# A two-helix minibinder against a phage tail terminator

The target is a tail terminator, a protein of the kind that caps the tail of a bacteriophage during assembly; the chain used here may be one domain of it. Structures and outcomes alike are computer predictions, with no laboratory affinity measurements behind them.

Target sequence: MMITRKTPFAPGAARELLRSTPEFMELVGDDPQRITTRELPDPLRGPCVTIYTGVNRRQNIELSKPRLIVSVWVPAAEILVDQGIDMDPEELSWDVADLAGRIFDRHRQMGRGGGFEFRGVTWRSEWDAGPTTMVDRERGAESPLYRSVIEILMKVGSGPR

The site joins two helical stretches and nearby loops. One stretch offers Pro22, Glu23 and Glu26, with Asp30 just beyond. The other runs from Asp95 through Leu99 and Arg102 to Arg106. Asp86 sits in a loop. The surface is therefore largely acidic, with a greasy spot at Leu99 and basic residues at one end.

The binder is a 63-residue minibinder, two helices joined by a loop.

Starting design: PPTPAERRRLRRRLRALLDRQFAIEERAREARGSEQEGMTPEERAEYDRLERELAEVLAELKA

Modelled complex:
């Protein structure tokens, strides 16, 4: 019947891979809404993840892969202490981002016996860059946010036909 | 339910177990020269044991 030729939603696929990983969900308080393709939750009570597309290279479209910017945002130490988390917020953001990168990297094309599925499409992903840490003093209400960023390359496999 | 200190310890253990699984996956890809061959029987056994330990740690975190 109908064959849809829509470009698959790569940020959604990445979001769902992380949401489907219990070990990662533990780090975001088992709250799927802390892994989002939209605005960062406000206020932050612990680590949250945002996923959005980055810039694709236009000069060689056949070789381009959708690039995702995956950021882990962590509130300042006094908020973490109030939530029972005794850990440096910059290091926490780095550790969560590192784990996310490893989770994506398991689905590299060349070693995995398959990708992961989202909405009938098989995806592959690899960890391309980062983590890179930074402090965001503008987005934090009364205290800074700690952010670690990784970049992920996504590819739609020759999945469902 | 675990105290905050117990939860921190369990989270560190969870990550350590995952890192061992990641290492097995990476070595399997490199050691065989073919990504399709996967893990040796010994690696598969260790991987499966790690999977069971991960489930146990997750269960404790949710207790």
């Amino acid at each position: 019947m109908m064959i849809t030729r829509k470009t698959p939603f790569a940020p959604g696929a990445a979001r769902e891979l992380l949401r489907s990983t219990p070990e990662f969900m533990e780090l975001v308080g088992d709250d799927p809404q802390r892994i989002t393709t939209r605005e960062l939750p406000d206020p932050l009570r612990g680590p949250c993840v945002t996923i959005y597309t980055g810039v694709n290279r236009r000069q060689n479209i056949e070789l381009s892969k959708p690039r995702l910017i995956v950021s882990v945002w962590v509130p300042a130490a006094e908020i973490l202490v109030d939530q029972g988390i005794d850990m440096d917020p910059e290091e926490l953001s780095w550790d969560v981002a590192d784990l996310a990168g490893r989770i994506f990297d398991r689905h590299r094309q060349m070693g995995r016996g398959g990708g992961f599925e989202f909405r009938g499409v098989t995806w592959r992903s690899e960890w391309d860059a980062g983590p890179t840490t930074m402090v965001d003093r503008e987005r934090g209400a009364e205290s800074p946010l700690y952010r670690s960023v990784i970049e992920i390359l996504m590819k739609v496999g020759s999945g469902p036909r | 339910p675990p105290t905050p200190a117990e939860r921190r310890r369990l989270r560190r253990r969870l990550r350590a177990l995952l890192d061992r699984q990641f290492a097995i996956e990476e070595r399997a890809r490199e050691a065989r020269g073919s990504e399709q061959e996967g893990m040796t029987p010994e690696e598969r056994a260790e991987y499966d044991r790690l999977e069971r330990e991960l489930a146990e740690v997750l269960a404790e975190l949710k207790a």

In the starting model, the binder's Arg7 and Arg11 form salt bridges with target Glu26, Arg8 with Asp86, Arg15 with Asp98, and Lys62 with Asp30. Leu14, Leu18, Phe22, Leu58 and Leu61 supply the nonpolar contacts, and Glu25 pairs with Arg106.

## R29F + E35P + Q36F

These mutations fell at the end of helix 1 and in the loop. Arg29 had no steady target contact, while Glu35 and Gln36 only grazed Met110 and Arg112. The design was predicted to weaken binding severely, and the starting design remained the incumbent. The model offered no trustworthy placement, so the contacts cannot say which mutation was at fault.

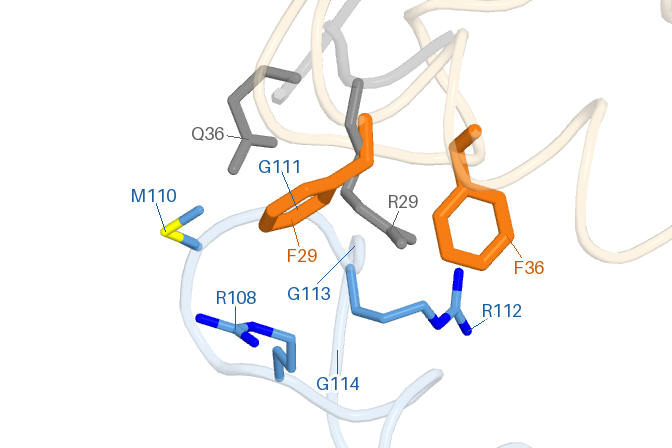
R29F and Q36F laid onto the earlier design's pose, near target Arg108, Met110 and Arg112 to Gly114; old side chains are gray, new ones orange and target residues blue. These views use one predicted model apiece and draw its polar contacts as dashes; the text follows the consensus of the predictions, so the two can differ.

## E35P + Q36F + E51K

The same two loop mutations were combined with E51K on helix 2, where Glu51 had no steady target contact. This design was predicted to strengthen binding, and all three mutations were carried forward. Phe36 now packed against Gly113 and Pro35 lightly met Gln109, while Lys51 still touched nothing steadily. A larger nonpolar surface in the loop may have helped, though the contribution of E51K is unresolved.

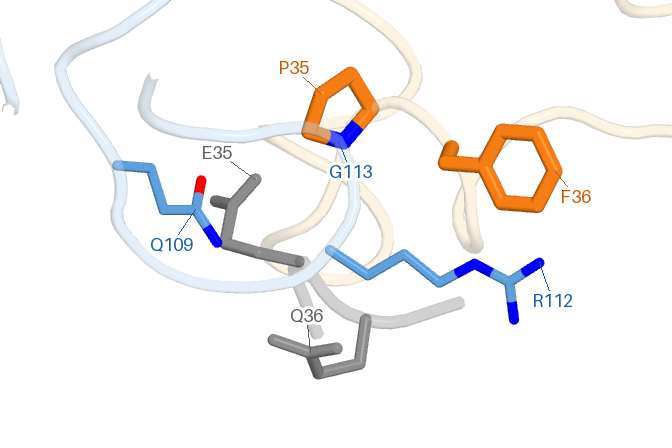
E35P and Q36F, with the old binder laid onto the new pose, near target Gln109, Arg112 and Gly113.

## R8K + R27E + E43Q

Arg8, on helix 1, made only slight contact with Asp86 in the incumbent; Arg27 and Glu43 had no steady target contacts. The modelled interaction got stronger, and this design became the incumbent. Lys8 formed a salt bridge with Asp86 and a hydrogen bond to its backbone, and the unchanged Arg29 gained a hydrogen bond to Gln109. Better charge pairing at position 8 is a plausible reason, but the other two mutations cannot be ruled out.

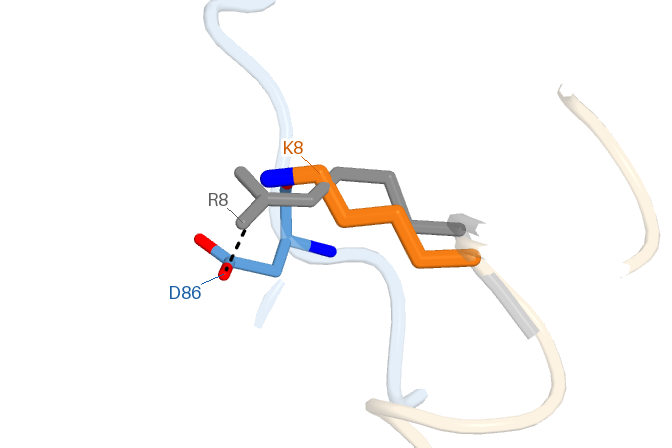
R8K beside target Asp86.

## E25L + R29F + Y47P

Glu25 held a salt bridge with Arg106. Arg29 now packed on Arg108 and Gln109 and hydrogen-bonded to Gln109 and the backbone of Arg106, despite the like charge of Arg108. Tyr47, on helix 2, brushed Arg106. Together the mutations were predicted to destabilize the complex severely, so the incumbent stood. No reliable pose emerged. Leucine cannot replace Glu25's charge pairing, and proline commonly disrupts helices; either may have contributed.

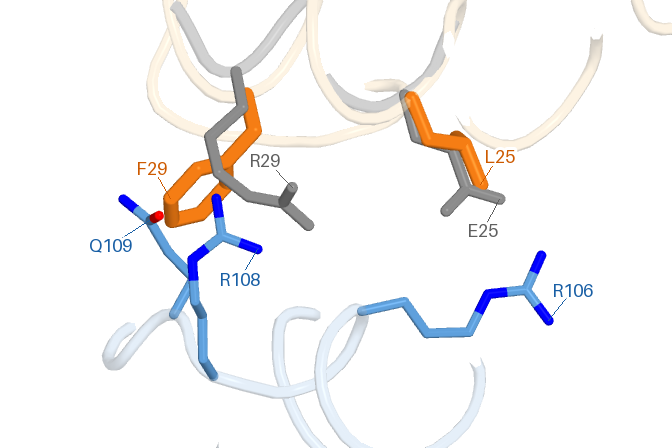
E25L and R29F laid onto the earlier design's pose, near target Arg106, Arg108 and Gln109.

## P4S + L18H + E26K

All three sites lie on helix 1. Pro4 packed on Gly84 and Leu18 on Glu23 and Leu99, while Glu26 paired with Arg108 but sat near the like-charged Asp105. The design was expected to reduce affinity greatly and was dropped. Its binding pose could not be modelled with confidence. Histidine is more polar than leucine and probably suits the Leu99 contact less well, though the effects of the three mutations are not separable.

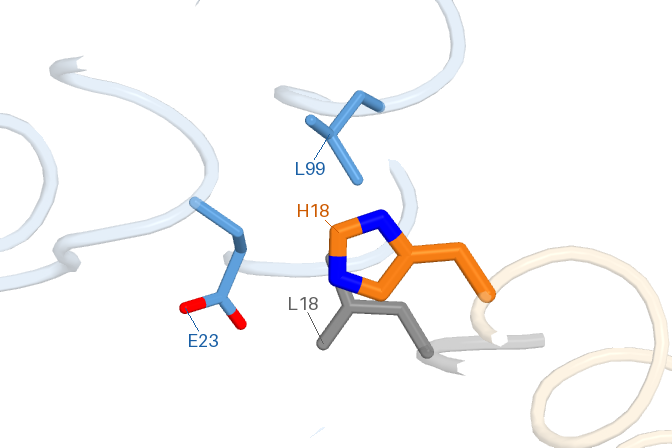
L18H near target Glu23 and Leu99.

## P4I + L54Y + L58Y

Pro4 again started from its packing on Gly84. On helix 2, Leu54 lightly touched Glu23, and Leu58 packed on Pro22 and Glu23. Binding was predicted to diminish drastically, leaving the incumbent in place. With the pose unresolved, the contacts give no direct explanation; two bulkier tyrosines may simply have been hard to fit along this helix.

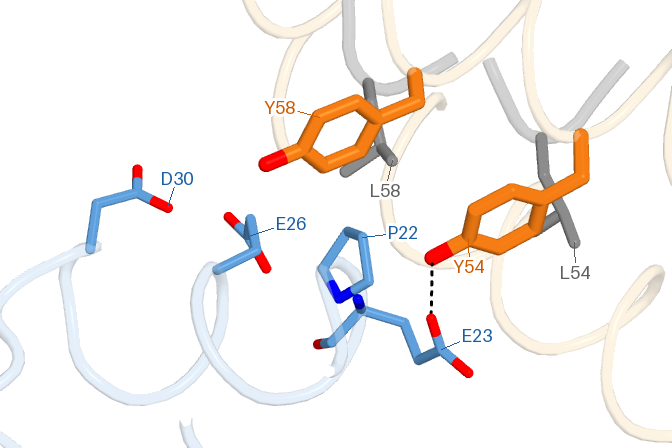
L54Y and L58Y near target Pro22, Glu23, Glu26 and Asp30.

## L14N + L18G + L58M

Three leucines were replaced: Leu14, packed on Glu23 and Glu26; Leu18, on Glu23 and Leu99; and Leu58, on Pro22 and Glu23. The modelled interaction got far weaker, and none of the mutations was kept. The prediction no longer settled on a dependable interface. Asparagine is polar and glycine has no side chain, so the likely cost was lost nonpolar surface on helix 1, with the part played by methionine unclear.

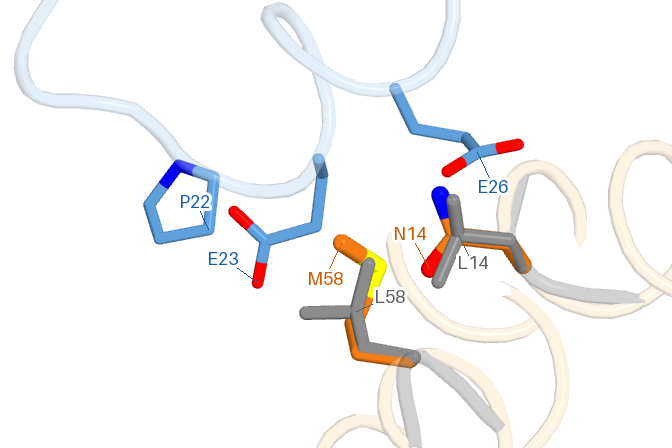
L14N and L58M laid onto the earlier design's pose, near target Pro22, Glu23 and Glu26.

## K8M + R11Q + L58Y

Lys8 held its salt bridge and backbone hydrogen bond at Asp86, Arg11 paired with Glu26, and Leu58 packed on Pro22 and Glu23. This design was predicted to weaken binding, by a clear but not extreme margin, and the incumbent was retained. Met8 packed on Ile85 and Asp86, Gln11 hydrogen-bonded to Glu26 and packed on it and Leu27, and Tyr58 kept only Pro22. Leu18 also lost Leu99. The new contacts probably did not make up for two lost salt bridges.

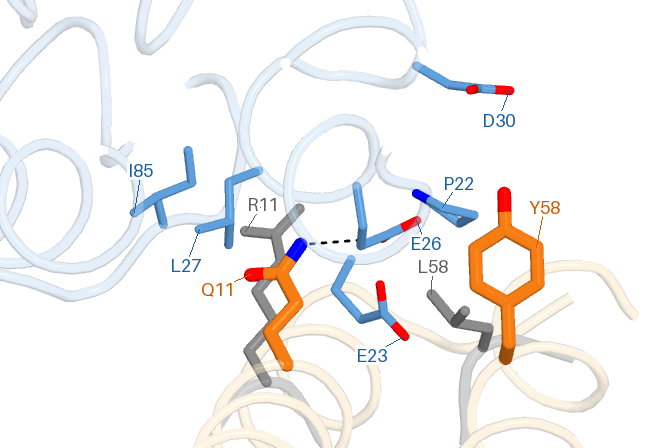
R11Q and L58Y near target Pro22, Glu23, Glu26, Leu27, Asp30 and Ile85.

## L58Y + L61R + K62R

These neighbors lie near the end of helix 2. Leu58 packed on Pro22 and Glu23, Leu61 on Glu26, and Lys62 formed salt bridges with Glu26 and Asp30. The combination was expected to reduce affinity severely and was not carried forward. No pose could be relied on. The reason is uncertain: K62R preserves the positive charge, and an arginine at 61 could in principle suit Glu26, so simple charge matching does not account for the result.

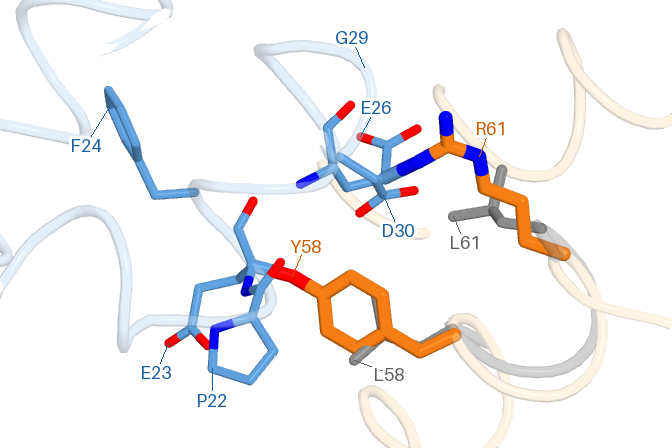
L58Y and L61R near target Pro22, Glu23, Glu26 and Asp30.

## P4Q + K8N + F22N

Pro4 packed on Gly84, Lys8 paired with Asp86, and Phe22 packed on Leu99, Arg102 and Arg106. The complex was predicted to be strongly destabilized, and the incumbent did not change. The model lost any convincing placement. Asparagine at 22 removes a large aromatic surface, and asparagine at 8 removes a positive charge; both are plausible contributors.

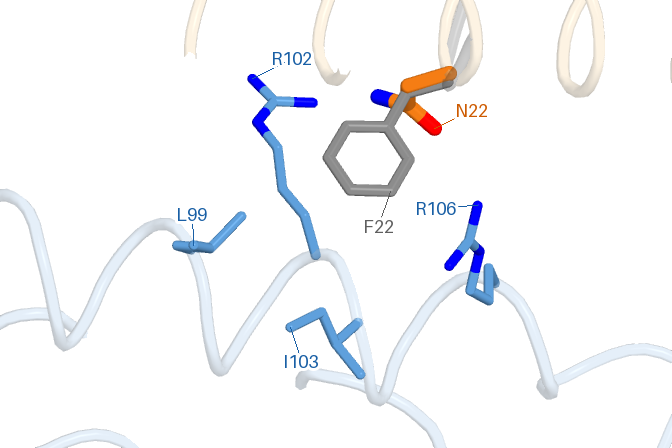
F22N laid onto the earlier design's pose, near target Leu99, Arg102, Ile103 and Arg106.

## E25K + L54M + L58F

Glu25 formed its salt bridge with Arg106, Leu54 lightly touched Glu23, and Leu58 packed on Pro22 and Glu23. Predicted binding fell steeply, so these mutations were set aside. The interface could not be placed confidently. Lysine at 25 would put a positive charge where Glu25 had met Arg106, a likely source of repulsion, but the helix 2 mutations may also have mattered.

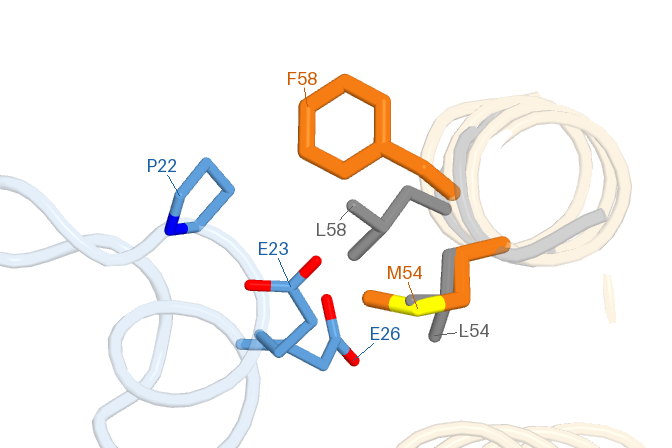
L54M and L58F laid onto the earlier design's pose, near target Pro22, Glu23 and Glu26.

## G33A + F36M + K62Y

In the loop, Gly33 made a hydrogen bond to Gln109 through its own backbone, and Phe36 lightly touched Gly113. Lys62, on helix 2, paired with Glu26 and Asp30. The design was predicted to diminish binding greatly, and the incumbent stayed. No credible pose was found. Tyrosine lacks the positive charge that lysine had offered those two acids, which may explain part of the loss.

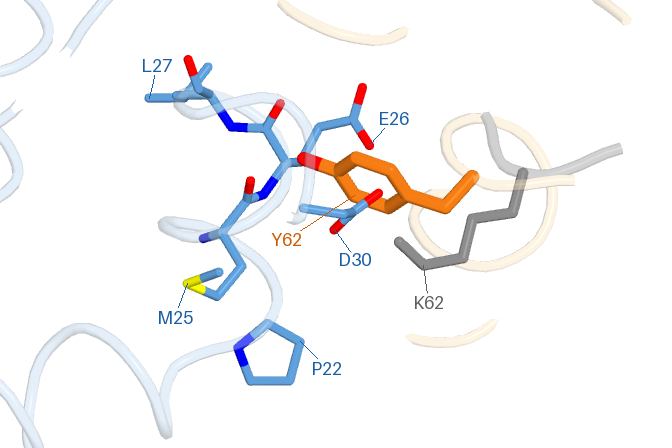
K62Y laid onto the earlier design's pose, near target Pro22, Met25, Glu26, Leu27 and Asp30.

## K8R + R29F + Y47H

Lys8 held Asp86 by a salt bridge and a backbone hydrogen bond. Arg29 packed on Arg108 and Gln109 and hydrogen-bonded nearby, while Tyr47 grazed Arg106. This combination was predicted to boost binding, and it became the incumbent. Arg8 kept the salt bridge, His47 still grazed Arg106, and Phe29 packed on Arg108, Gln109 and Met110. Elsewhere, Glu25 also packed on Arg106, Gly33 exchanged its Gln109 bond for a backbone-to-backbone one with Met110, and Ser34 hydrogen-bonded to Gln109, while Pro4 lost its packing on Gly84. Replacing a like charge near Arg108 with an aromatic ring may have helped, although R29F had also appeared in two failed combinations.

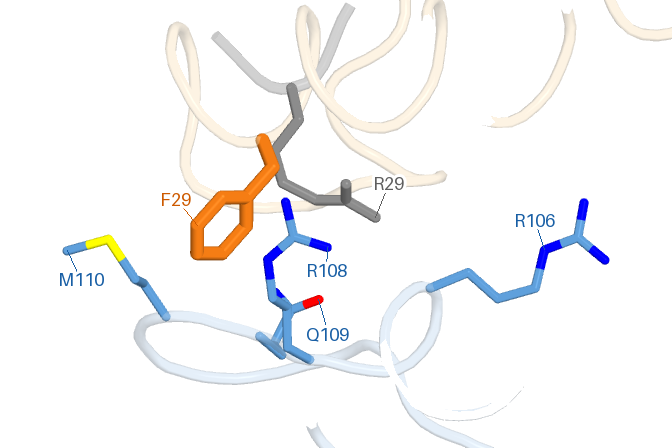
R29F near target Arg106, Arg108, Gln109 and Met110.

## R11D + L14E + G33N

Arg11 formed a salt bridge with Glu26 and a hydrogen bond to its backbone, Leu14 packed on Glu23, and Gly33 held its backbone bond with Met110. The design was expected to lose a great deal of affinity, and the incumbent was kept. No pose was trustworthy. Two new acidic side chains facing Glu23 and Glu26 would probably repel them.

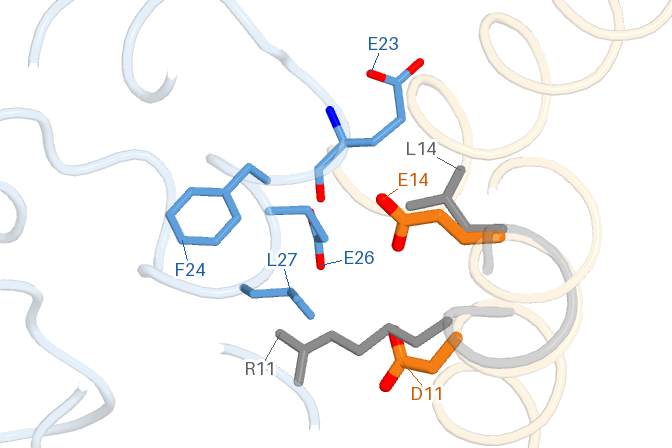
R11D and L14E laid onto the earlier design's pose, near target Glu23, Phe24, Glu26 and Leu27.

## R8H + E26L + F36H

Arg8 paired with Asp86, Glu26 lay near the like-charged Asp105, and Phe36 packed on Arg106. The modelled interaction became much weaker, and the mutations were discarded. The binder shifted: His8 and Leu26 had no steady contacts, while His36 packed on and hydrogen-bonded to Thr37 and Arg38. Glu25 and Phe29 lost packing around Arg106, Arg108 and Met110. Losing the firm positive charge at position 8 is one likely factor.

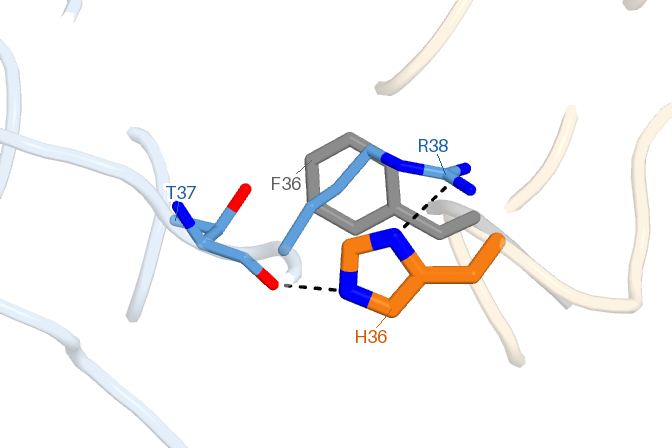
F36H, with the old binder laid onto the new pose, near target Thr37 and Arg38.

## R7M + L18I + L54M

Arg7 formed a salt bridge with Glu26, Leu18 packed on Glu23 and Leu99, and Leu54 packed on Glu23. The complex was predicted to be much less stable, and the incumbent held. Ile18 kept both contacts, but Met7 and Met54 barely reached their former partners. The pose also moved, costing contacts by Glu25, Phe29 and Gly33. The lost charge pairing at position 7 is a reasonable suspect.

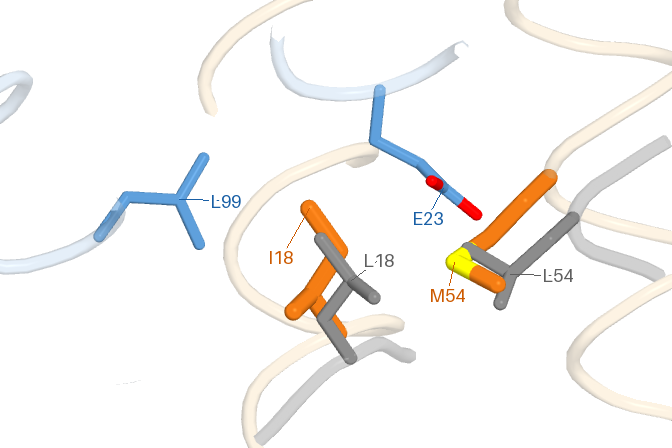
L18I and L54M near target Glu23 and Leu99.

## P4E + E37M + K62Q

Pro4 only grazed Gly84 by this stage. Glu37, in the loop, hydrogen-bonded to the backbone of Gly114, and Lys62 paired with Asp30. Binding was predicted to weaken dramatically, so none of the three was adopted. The model gave no secure pose. Methionine cannot reproduce Glu37's hydrogen bond, and glutamine lacks lysine's charge, so lost polar contacts are a likely cause.

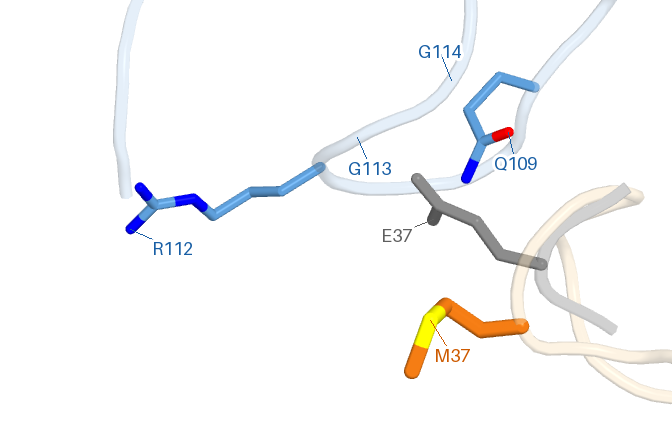
E37M laid onto the earlier design's pose, near target Gln109, Arg112, Gly113 and Gly114.

## The final design

The best design was the one that introduced K8R, R29F and Y47H. Relative to the start, it carries R27E, R29F, E35P, Q36F, E43Q, Y47H and E51K, with position 8 back to arginine. It is predicted to bind far more strongly than the starting design.

Final design: PPTPAERRRLRRRLRALLDRQFAIEEEAFEARGSPFEGMTPEQRAEHDRLKRELAEVLAELKA

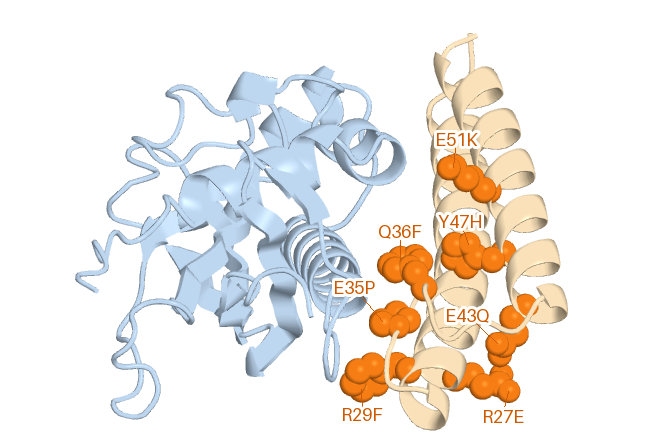
The whole final complex, with the target pale blue, the binder pale orange and side chains that differ from the start shown as orange spheres.

## What this target wants from a binder

The predictions favor positive charge facing the target's acids. Arg7 and Arg11 meet Glu26, Arg8 meets Asp86, Arg15 meets Asp98, and Lys62 meets Asp30. Position 8 has the clearest support: both lysine and arginine appeared in improved designs, while methionine, asparagine and histidine appeared only in losing ones. At 62, even arginine lost in company, so charge alone may not be enough.

Between these charges, the predictions favor keeping leucine at 14, 18, 54, 58 and 61, and phenylalanine at 22. Every replacement tried there came in a losing combination, though none was tested alone, and Ile18 kept its contacts.

Near the target's basic end, they favor Glu25 against Arg106, with Phe29, Pro35 and Phe36 packing around Arg106 to Met110. Phe29 depends on its context. Gly33 and Glu37 add hydrogen bonds worth preserving.

The things to avoid are acidic side chains facing Glu23 and Glu26, positive charge at position 25, and polar replacements in the nonpolar patch. Because the mutations were made in threes, these remain inferences, best tested one at a time.